Editing a nanobody against a Trm112 family protein

The target is a Trm112 family protein from Gammaproteobacteria.

Target sequence: MDPRLLEILCCPITRRPLQELKSEVLDRVNKAIASGKVRNHGGAEIHESLAGALVTTDGDLVYPVRDGVPVLLEEECIHWAAFND

Starting nanobody, numbered sequentially along its chain: QVQLQESGGGLVEAGGSLRLSCLGSGLFSSLNAVGWFRQAPGKEREFVASIQSYDGGTNYADSVKGRFTISRDNAKNTVYLQMSSLKPEDTAVYYCAGAESLYSLVWGQGTQVTVSS

Co-folded model of the target and the binder:
Amino acid sequence: MDPRLLEILCCPITRRPLQELKSEVLDRVNKAIASGKVRNHGGAEIHESLAGALVTTDGDLVYPVRDGVPVLLEEECIHWAAFND
Amino acid sequence: QVQLQESGGGLVEAGGSLRLSCLGSGLFSSLNAVGWFRQAPGKEREFVASIQSYDGGTNYADSVKGRFTISRDNAKNTVYLQMSSLKPEDTAVYYCAGAESLYSLVWGQGTQVTVSS
Repeated sequence: MDPRLLEILCCPITRRPLQELKSEVLDRVNKAIASGKVRNHGGAEIHESLAGALVTTDGDLVYPVRDGVPVLLEEECIHWAAFND
Repeated sequence: QVQLQESGGGLVEAGGSLRLSCLGSGLFSSLNAVGWFRQAPGKEREFVASIQSYDGGTNYADSVKGRFTISRDNAKNTVYLQMSSLKPEDTAVYYCAGAESLYSLVWGQGTQVTVSS
């Protein structure tokens, strides 16, 4: 991935840079999705595993990537740090 | 396929203003975001500003906040960079870039901005 691509994308909530969610963390997010315990910011239950994601640099706000396209909408993000705790 | 063409560069005195345009062709409306980068001689290309397609949200490098404004005109397939209070350190080639996907970044050819003291 070209790092300058990530520089022109930003978090719709914080307006801060995003990074690619590492595969280890993505696997943990997908395990949580499979257990049926994940809701996005808009309140919808997440049932489908993620092929990829972007995350804020603090690791908290996770945005799904669908068919190579990031879903950068406030209601679609997962509050991962709070969920994990 | 998207192609980007910058225009509007030139020579301007410090404290002056200049507006850059990034004209898109093809599937310009399908880009996730459009941004401006700049490259001064002997330096790496650096981020300047971006505008998101979904909500029109903008982001700026700290060095240009308050002086530069990025905007988009969907009817003209154009993204603008309005530059004000220009400084000699703003001298660079300015490039437009578009995010087609997480794996595809499209670049324009660049337009020169020179700020004289």

All structures and binding effects here are computed predictions, not laboratory measurements.

Step 1. What do G35R, G57S and S104L do to the starting nanobody, the first baseline?

Result: They make a poorer predicted binder. The edited positions, in CDR1, CDR2 and CDR3, originally just graze target I8, R15 and L5, respectively. Arginine may be too bulky beside target I8, but the variant has no reliable pose to confirm this.

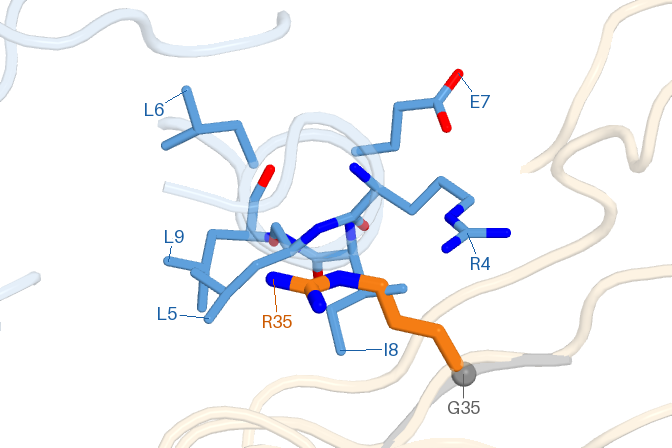
G35R near target R4 to L9, overlaid on the earlier pose, with the old side chain gray, the new one orange and target residues blue. The close-ups each come from a single predicted structure, whose polar contacts are dashed; the discussion ignores those that don't recur across predictions.

Step 2. How does the baseline respond to G35F and L102V?

Result: The pair yields a poorer predicted binder, with no trustworthy pose. In the baseline, CDR3's L102 lies against target M1, L54, V65 and P70 and forms a backbone hydrogen bond with target G68. Valine may fall short of that greasy patch, or phenylalanine may crowd target I8.

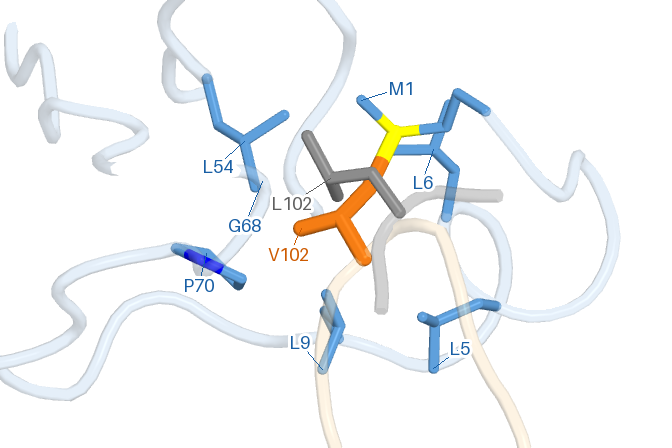
L102V with target M1, L54, G68 and P70.

Step 3. What about N32V in CDR1 with D55M in CDR2?

Result: This is a far better predicted binder and becomes the baseline. Where polar N32 only brushed the target, valine nestles against target L9, P70 and L72, a plausible hydrophobic match. Methionine gives up D55's salt bridge to target R15 and finds no stable partner, while binder Y54 gains target E74. The salt bridge appears dispensable, though neither edit is tested alone.

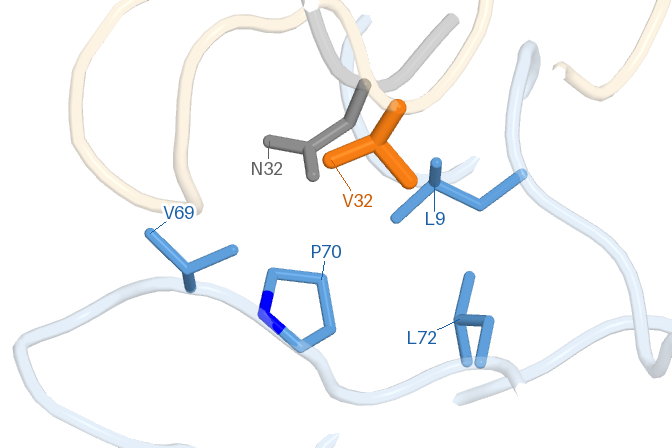
N32V with target L9, V69, P70 and L72.

Step 4. Do S50F and T58Q, both in CDR2, change anything?

Result: The variant is a far poorer predicted binder. Phenylalanine still touches target I8 but cannot make serine's hydrogen bond to its backbone, and Q58 loses threonine's faint contact with target R15. Some contacts appear elsewhere, but binder V32, A33 and F37 lose target L9, I8 and E7, respectively, suggesting that the ring shifts the fit.

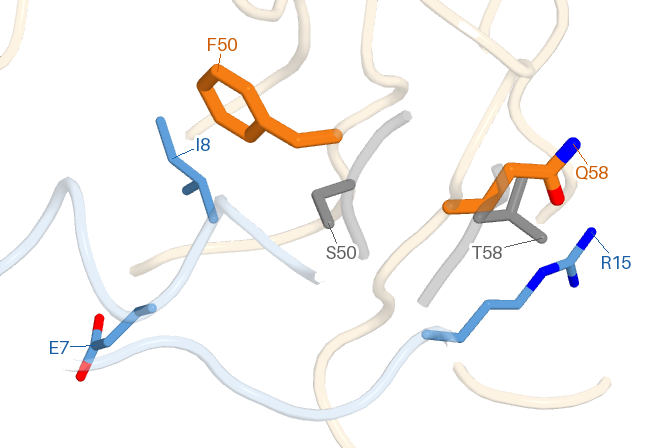
S50F and T58Q with target E7, I8 and R15.

Step 5. What happens with A33M, Y54H, T58Q and E100L?

Result: A far poorer predicted binder emerges, and it cannot be placed reliably. In the baseline, CDR1's A33 sits against target I8 and Y54 against target P12, L73 and E74, while T58 and E100 hardly engage. Methionine might overfill alanine's space, but the cause is unresolved.

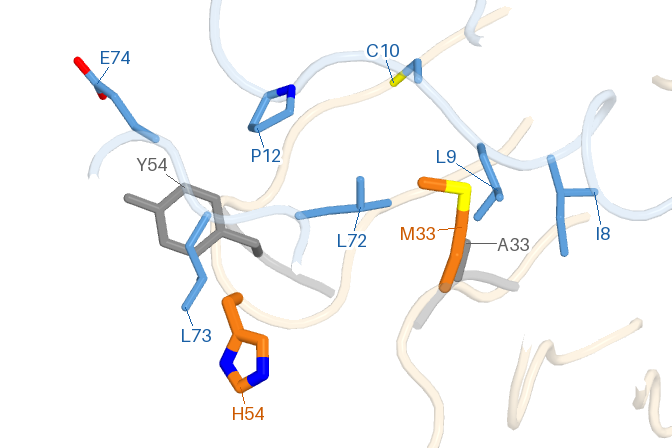
Y54H and A33M with target I8, P12, L73 and E74.

Step 6. How does Y54F fare alongside A99H and E100Q in CDR3?

Result: Together they give a poorer predicted binder. Histidine keeps alanine's contacts with target L5 and I8, adds target L9 and P70, and hydrogen-bonds to the target L5 backbone. However, F54 retains only target L73, and binder V32, A33 and F37 each shed a contact. Q100, like the glutamate, skims target V69. The losses may outweigh what histidine adds.

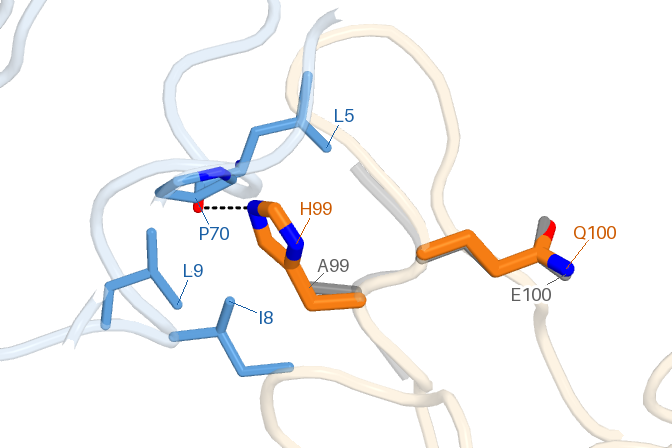
A99H and E100Q with target L5, I8, L9 and P70.

Step 7. What comes of Q52L and G57S in CDR2, plus L102I?

Result: The design is a better predicted binder and takes over as the baseline. Leucine trades glutamine's hydrogen bonds to the target I8 and C10 backbone for wider nonpolar contact, adding target P12 and L72. S57 hydrogen-bonds to the target P12 backbone, and binder M55 now meets target P12, L73 and E74. I102 lets go of target L54 but keeps its bond to target G68. Closer CDR2 packing may explain the gain, despite losses at binder V32 and F37.

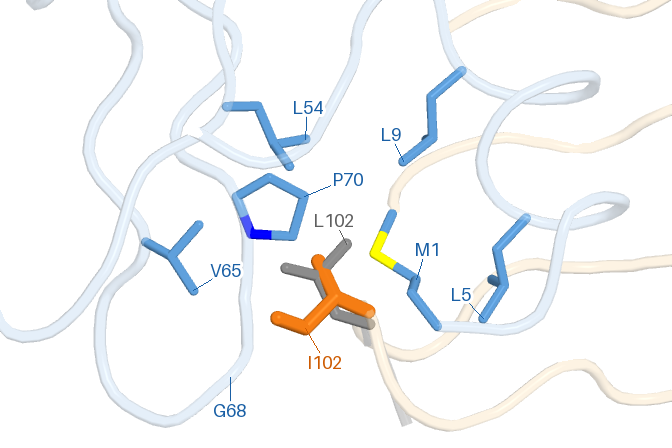
L102I with target M1, L54, V65, G68 and P70.

Step 8. Where do S57N, S101Y and L105V lead?

Result: They lead to a far poorer predicted binder. N57 preserves serine's bond to target P12, and binder position 101 switches from target G68 to V69. In CDR3, L105 covered target R4, L5 and I8, whereas the shorter valine reaches target D2 and L5. Weaker coverage of this helix may contribute, as may contacts lost by binder A33, M55 and Y103.

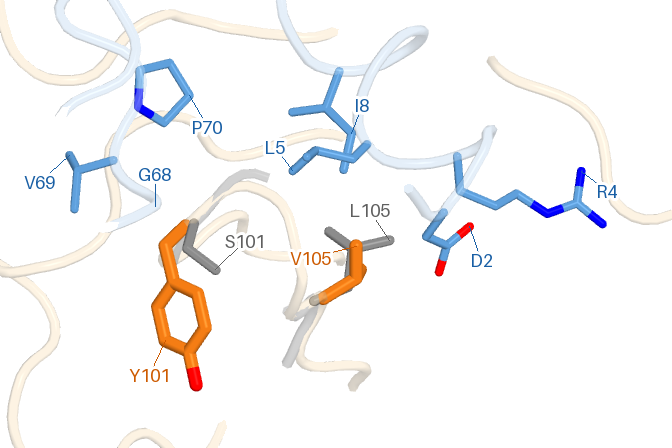
L105V and S101Y with target D2, R4, L5, I8, G68 and V69.

Step 9. What is the effect of Y54E and S104Q?

Result: The variant is about as good a predicted binder as the baseline, which stays. Glutamate rests on target L73 just as tyrosine did, and Q104, like serine, only grazes target L5. This contact with the target's leucine seems not to require a ring.

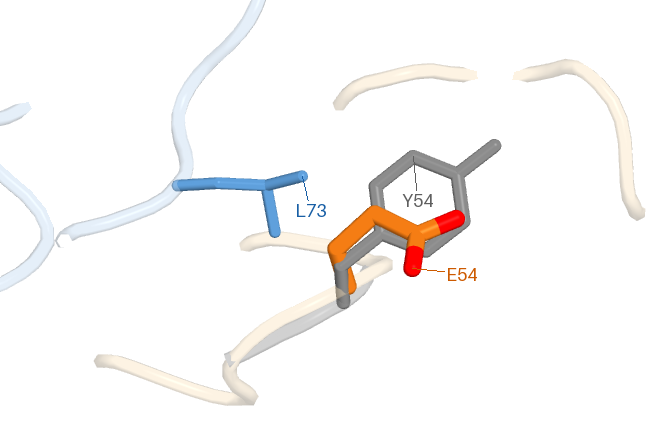
Y54E with target L73.

Step 10. And L52Q together with L105Y?

Result: This pairing is a far poorer predicted binder. Glutamine regains a hydrogen bond to the target C10 backbone but loses target P12 and L72. Tyrosine touches only target D2, leaving the helix that L105 covered, and binder V32 and M55 also lose contacts. Both sites probably suit leucine's nonpolar shape, although their effects cannot be separated.

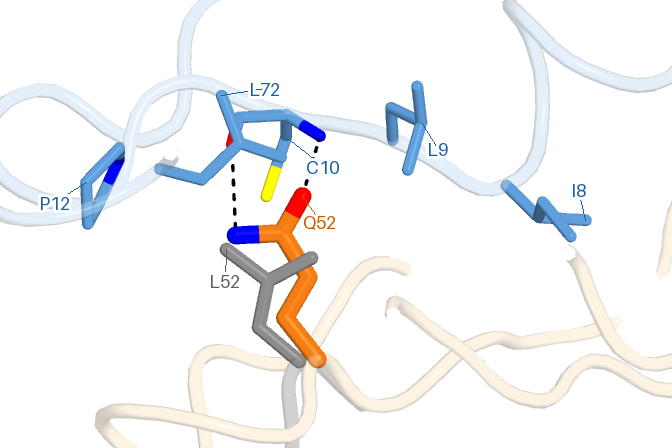
L52Q with target I8, L9, C10, P12 and L72.

Step 11. How do Y54D, S57L, Y103D and L105N compare with the baseline?

Result: They produce a far poorer predicted binder. D54 still meets target L73. L57 touches target C10, P12 and R15 but lacks serine's hydrogen bond, and D103 drops tyrosine's contact with target G68. N105 hydrogen-bonds to target D2 while losing target R4 and I8. With binder V32 also losing its partners, the damage looks widely spread.

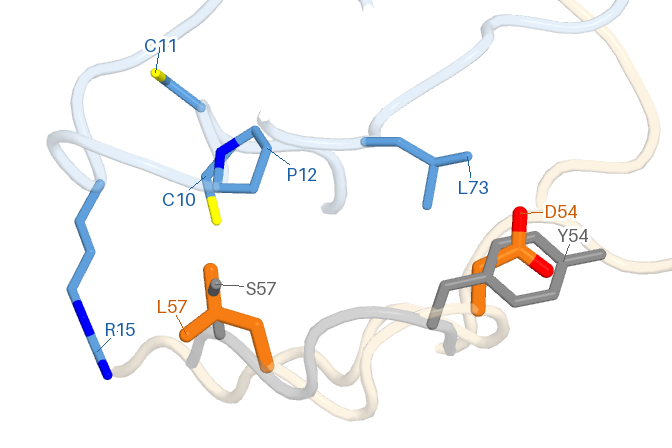
S57L and Y54D with target C10, P12, R15 and L73.

Step 12. What follows from G35Y, Y54N, A97L and Y103F?

Result: The outcome is a far poorer predicted binder with no dependable pose. In the baseline, Y54 touches target L73 and Y103 touches target G68, while tiny G35 and A97 both lie just beside target I8. Enlarging those two may leave the isoleucine too little room.

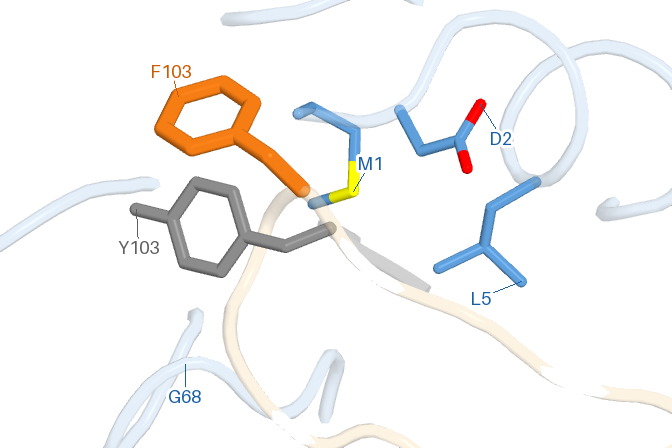
Y103F with target M1, D2, L5 and G68.

Step 13. What if S53F and A99H are combined with Y54E and S104Q?

Result: A better predicted binder results, and it is the new baseline. Alanine only brushed the target here, whereas H99 presses against target L5, I8, L9 and P70 and hydrogen-bonds to the target L5 backbone. Binder F37 and F47 gain target I8, though V32 and A33 each lose a contact. F53, like serine, has no lasting target contact. Since Y54E and S104Q were neutral together, histidine is a plausible contributor, but it is not isolated, and step 6 shows that it guarantees no gain.

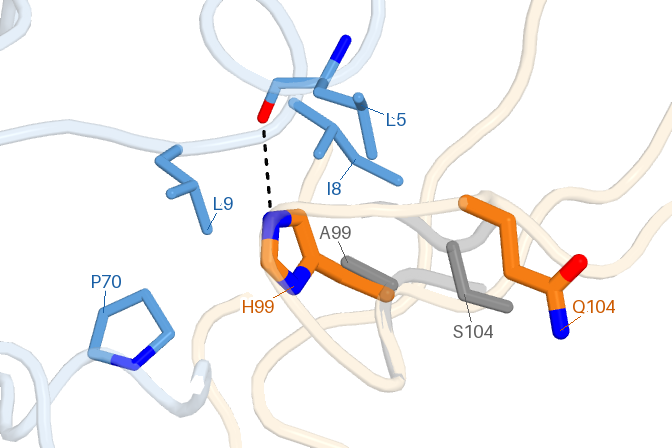
A99H and S104Q with target L5, I8, L9 and P70.

Step 14. How do H99N and I102Y play out?

Result: They leave a far poorer predicted binder. Asparagine loses histidine's hydrogen bond and its reach to target L9 and P70. Tyrosine keeps isoleucine's contacts, adds target M1 and L54 and hydrogen-bonds to target E20, while binder Y103 slips off target G68. The extra contacts may not repay those losses, or the ring may fit awkwardly.

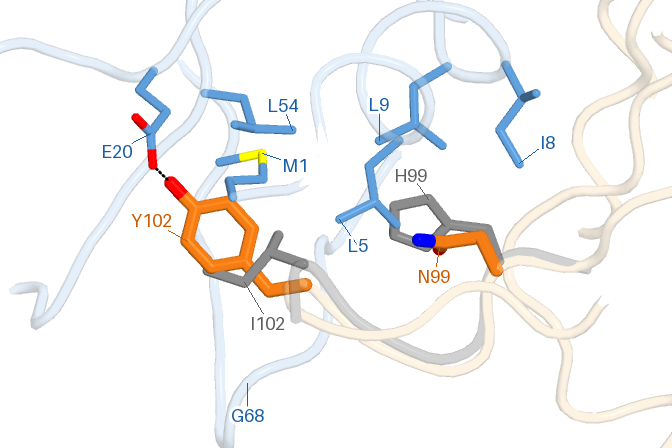
I102Y and H99N with target M1, L5, I8, L9, E20, L54 and G68.

Step 15. What do H99S, I102L and L105I bring?

Result: This one is a poorer predicted binder. Serine keeps only target I8 of histidine's partners, and I105 loses leucine's contact with that residue. L102 picks up target M1 and L54 and retains the backbone bond to target G68. Thinner packing along the target's first helix is a likely cost.

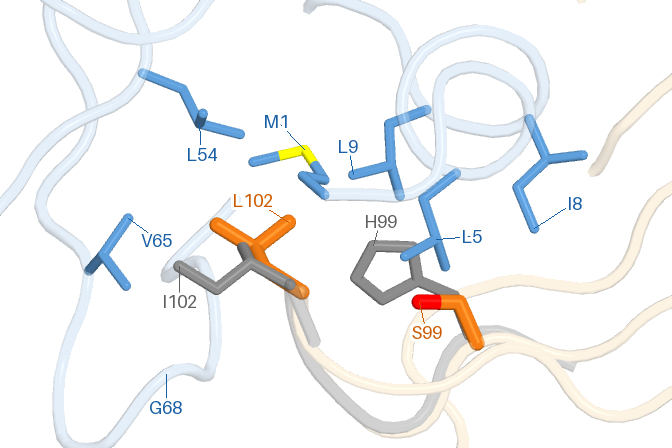
I102L and H99S with target M1, L5, I8, L54, V65 and G68.

Step 16. How does the nanobody take S50R and E54H?

Result: It becomes a far poorer predicted binder. Arginine replaces serine's hydrogen bond to the target I8 backbone with bonds to the backbone of target E7 and L9, and it touches more of the target, while binder F47 loses target I8. H54 still meets target L73. The contacts alone do not explain the drop, though a bulky charge may be costly in this nonpolar spot.

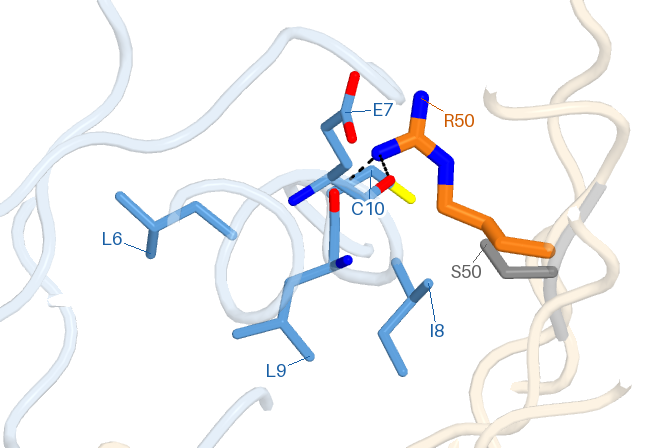
S50R with target L6, E7, I8, L9 and C10.

Step 17. What is the outcome of A33Y, S57Y and N59F?

Result: The three rings give a far poorer predicted binder, lacking a credible pose. In the baseline, A33 lies near target I8 and L9, S57 bonds to the target P12 backbone, and N59 touches target C10. Crowding is possible, but no single edit can be blamed.

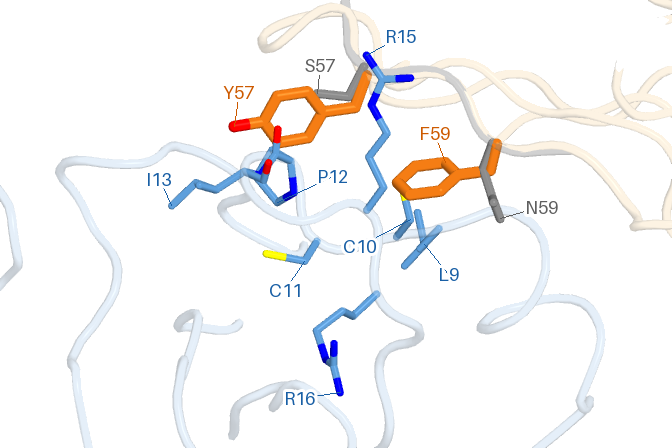
N59F and S57Y near target C10, P12 and R15, overlaid on the earlier pose.

The best design overall comes from step 13 and is a far better predicted binder than the start, with a confidently modelled interface. It carries N32V, Q52L, S53F, Y54E, D55M, G57S, A99H, L102I and S104Q.

Final sequence: QVQLQESGGGLVEAGGSLRLSCLGSGLFSSLVAVGWFRQAPGKEREFVASILFEMGSTNYADSVKGRFTISRDNAKNTVYLQMSSLKPEDTAVYYCAGHESIYQLVWGQGTQVTVSS

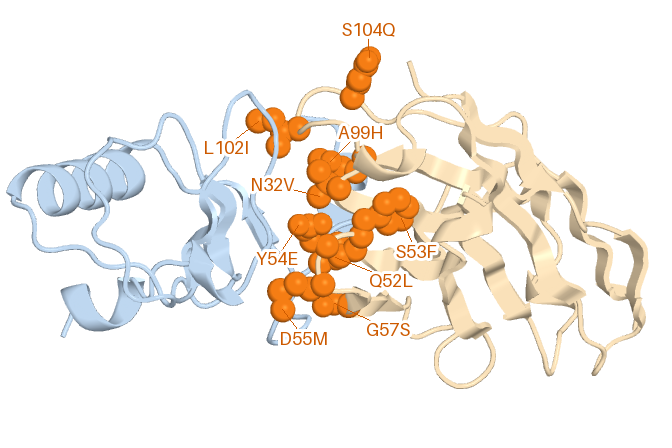
The whole final complex, with the target pale blue, the binder pale orange and side chains that differ from the start as orange spheres.

What does this target want from a binder? The predictions favor nonpolar packing supported by hydrogen bonds to the target's backbone, though edits came in groups, so individual preferences are inferred. The target's first helix, around R4, L5 and I8, is covered by framework aromatics F37, F47 and W107 and by CDR3's L105 and H99, whose ring both packs and hydrogen-bonds. The target's loop residues C10, P12, L72 and L73 suit hydrophobic side chains such as binder V32, L52 and M55. Small serines at binder positions 50 and 57 bond to the backbone of target I8 and P12, while aliphatic I102 covers target V65 and P70 and bonds to target G68.

The predictions disfavor designs that add bulk around target I8 at binder positions 33, 35, 50 or 97, or that replace binder L105 or H99. Binder position 54 can take glutamate in place of tyrosine, and the starting salt bridge to target R15 appears unnecessary. Extra contacts at one site are no assurance of a better predicted binder, especially when neighboring residues lose theirs.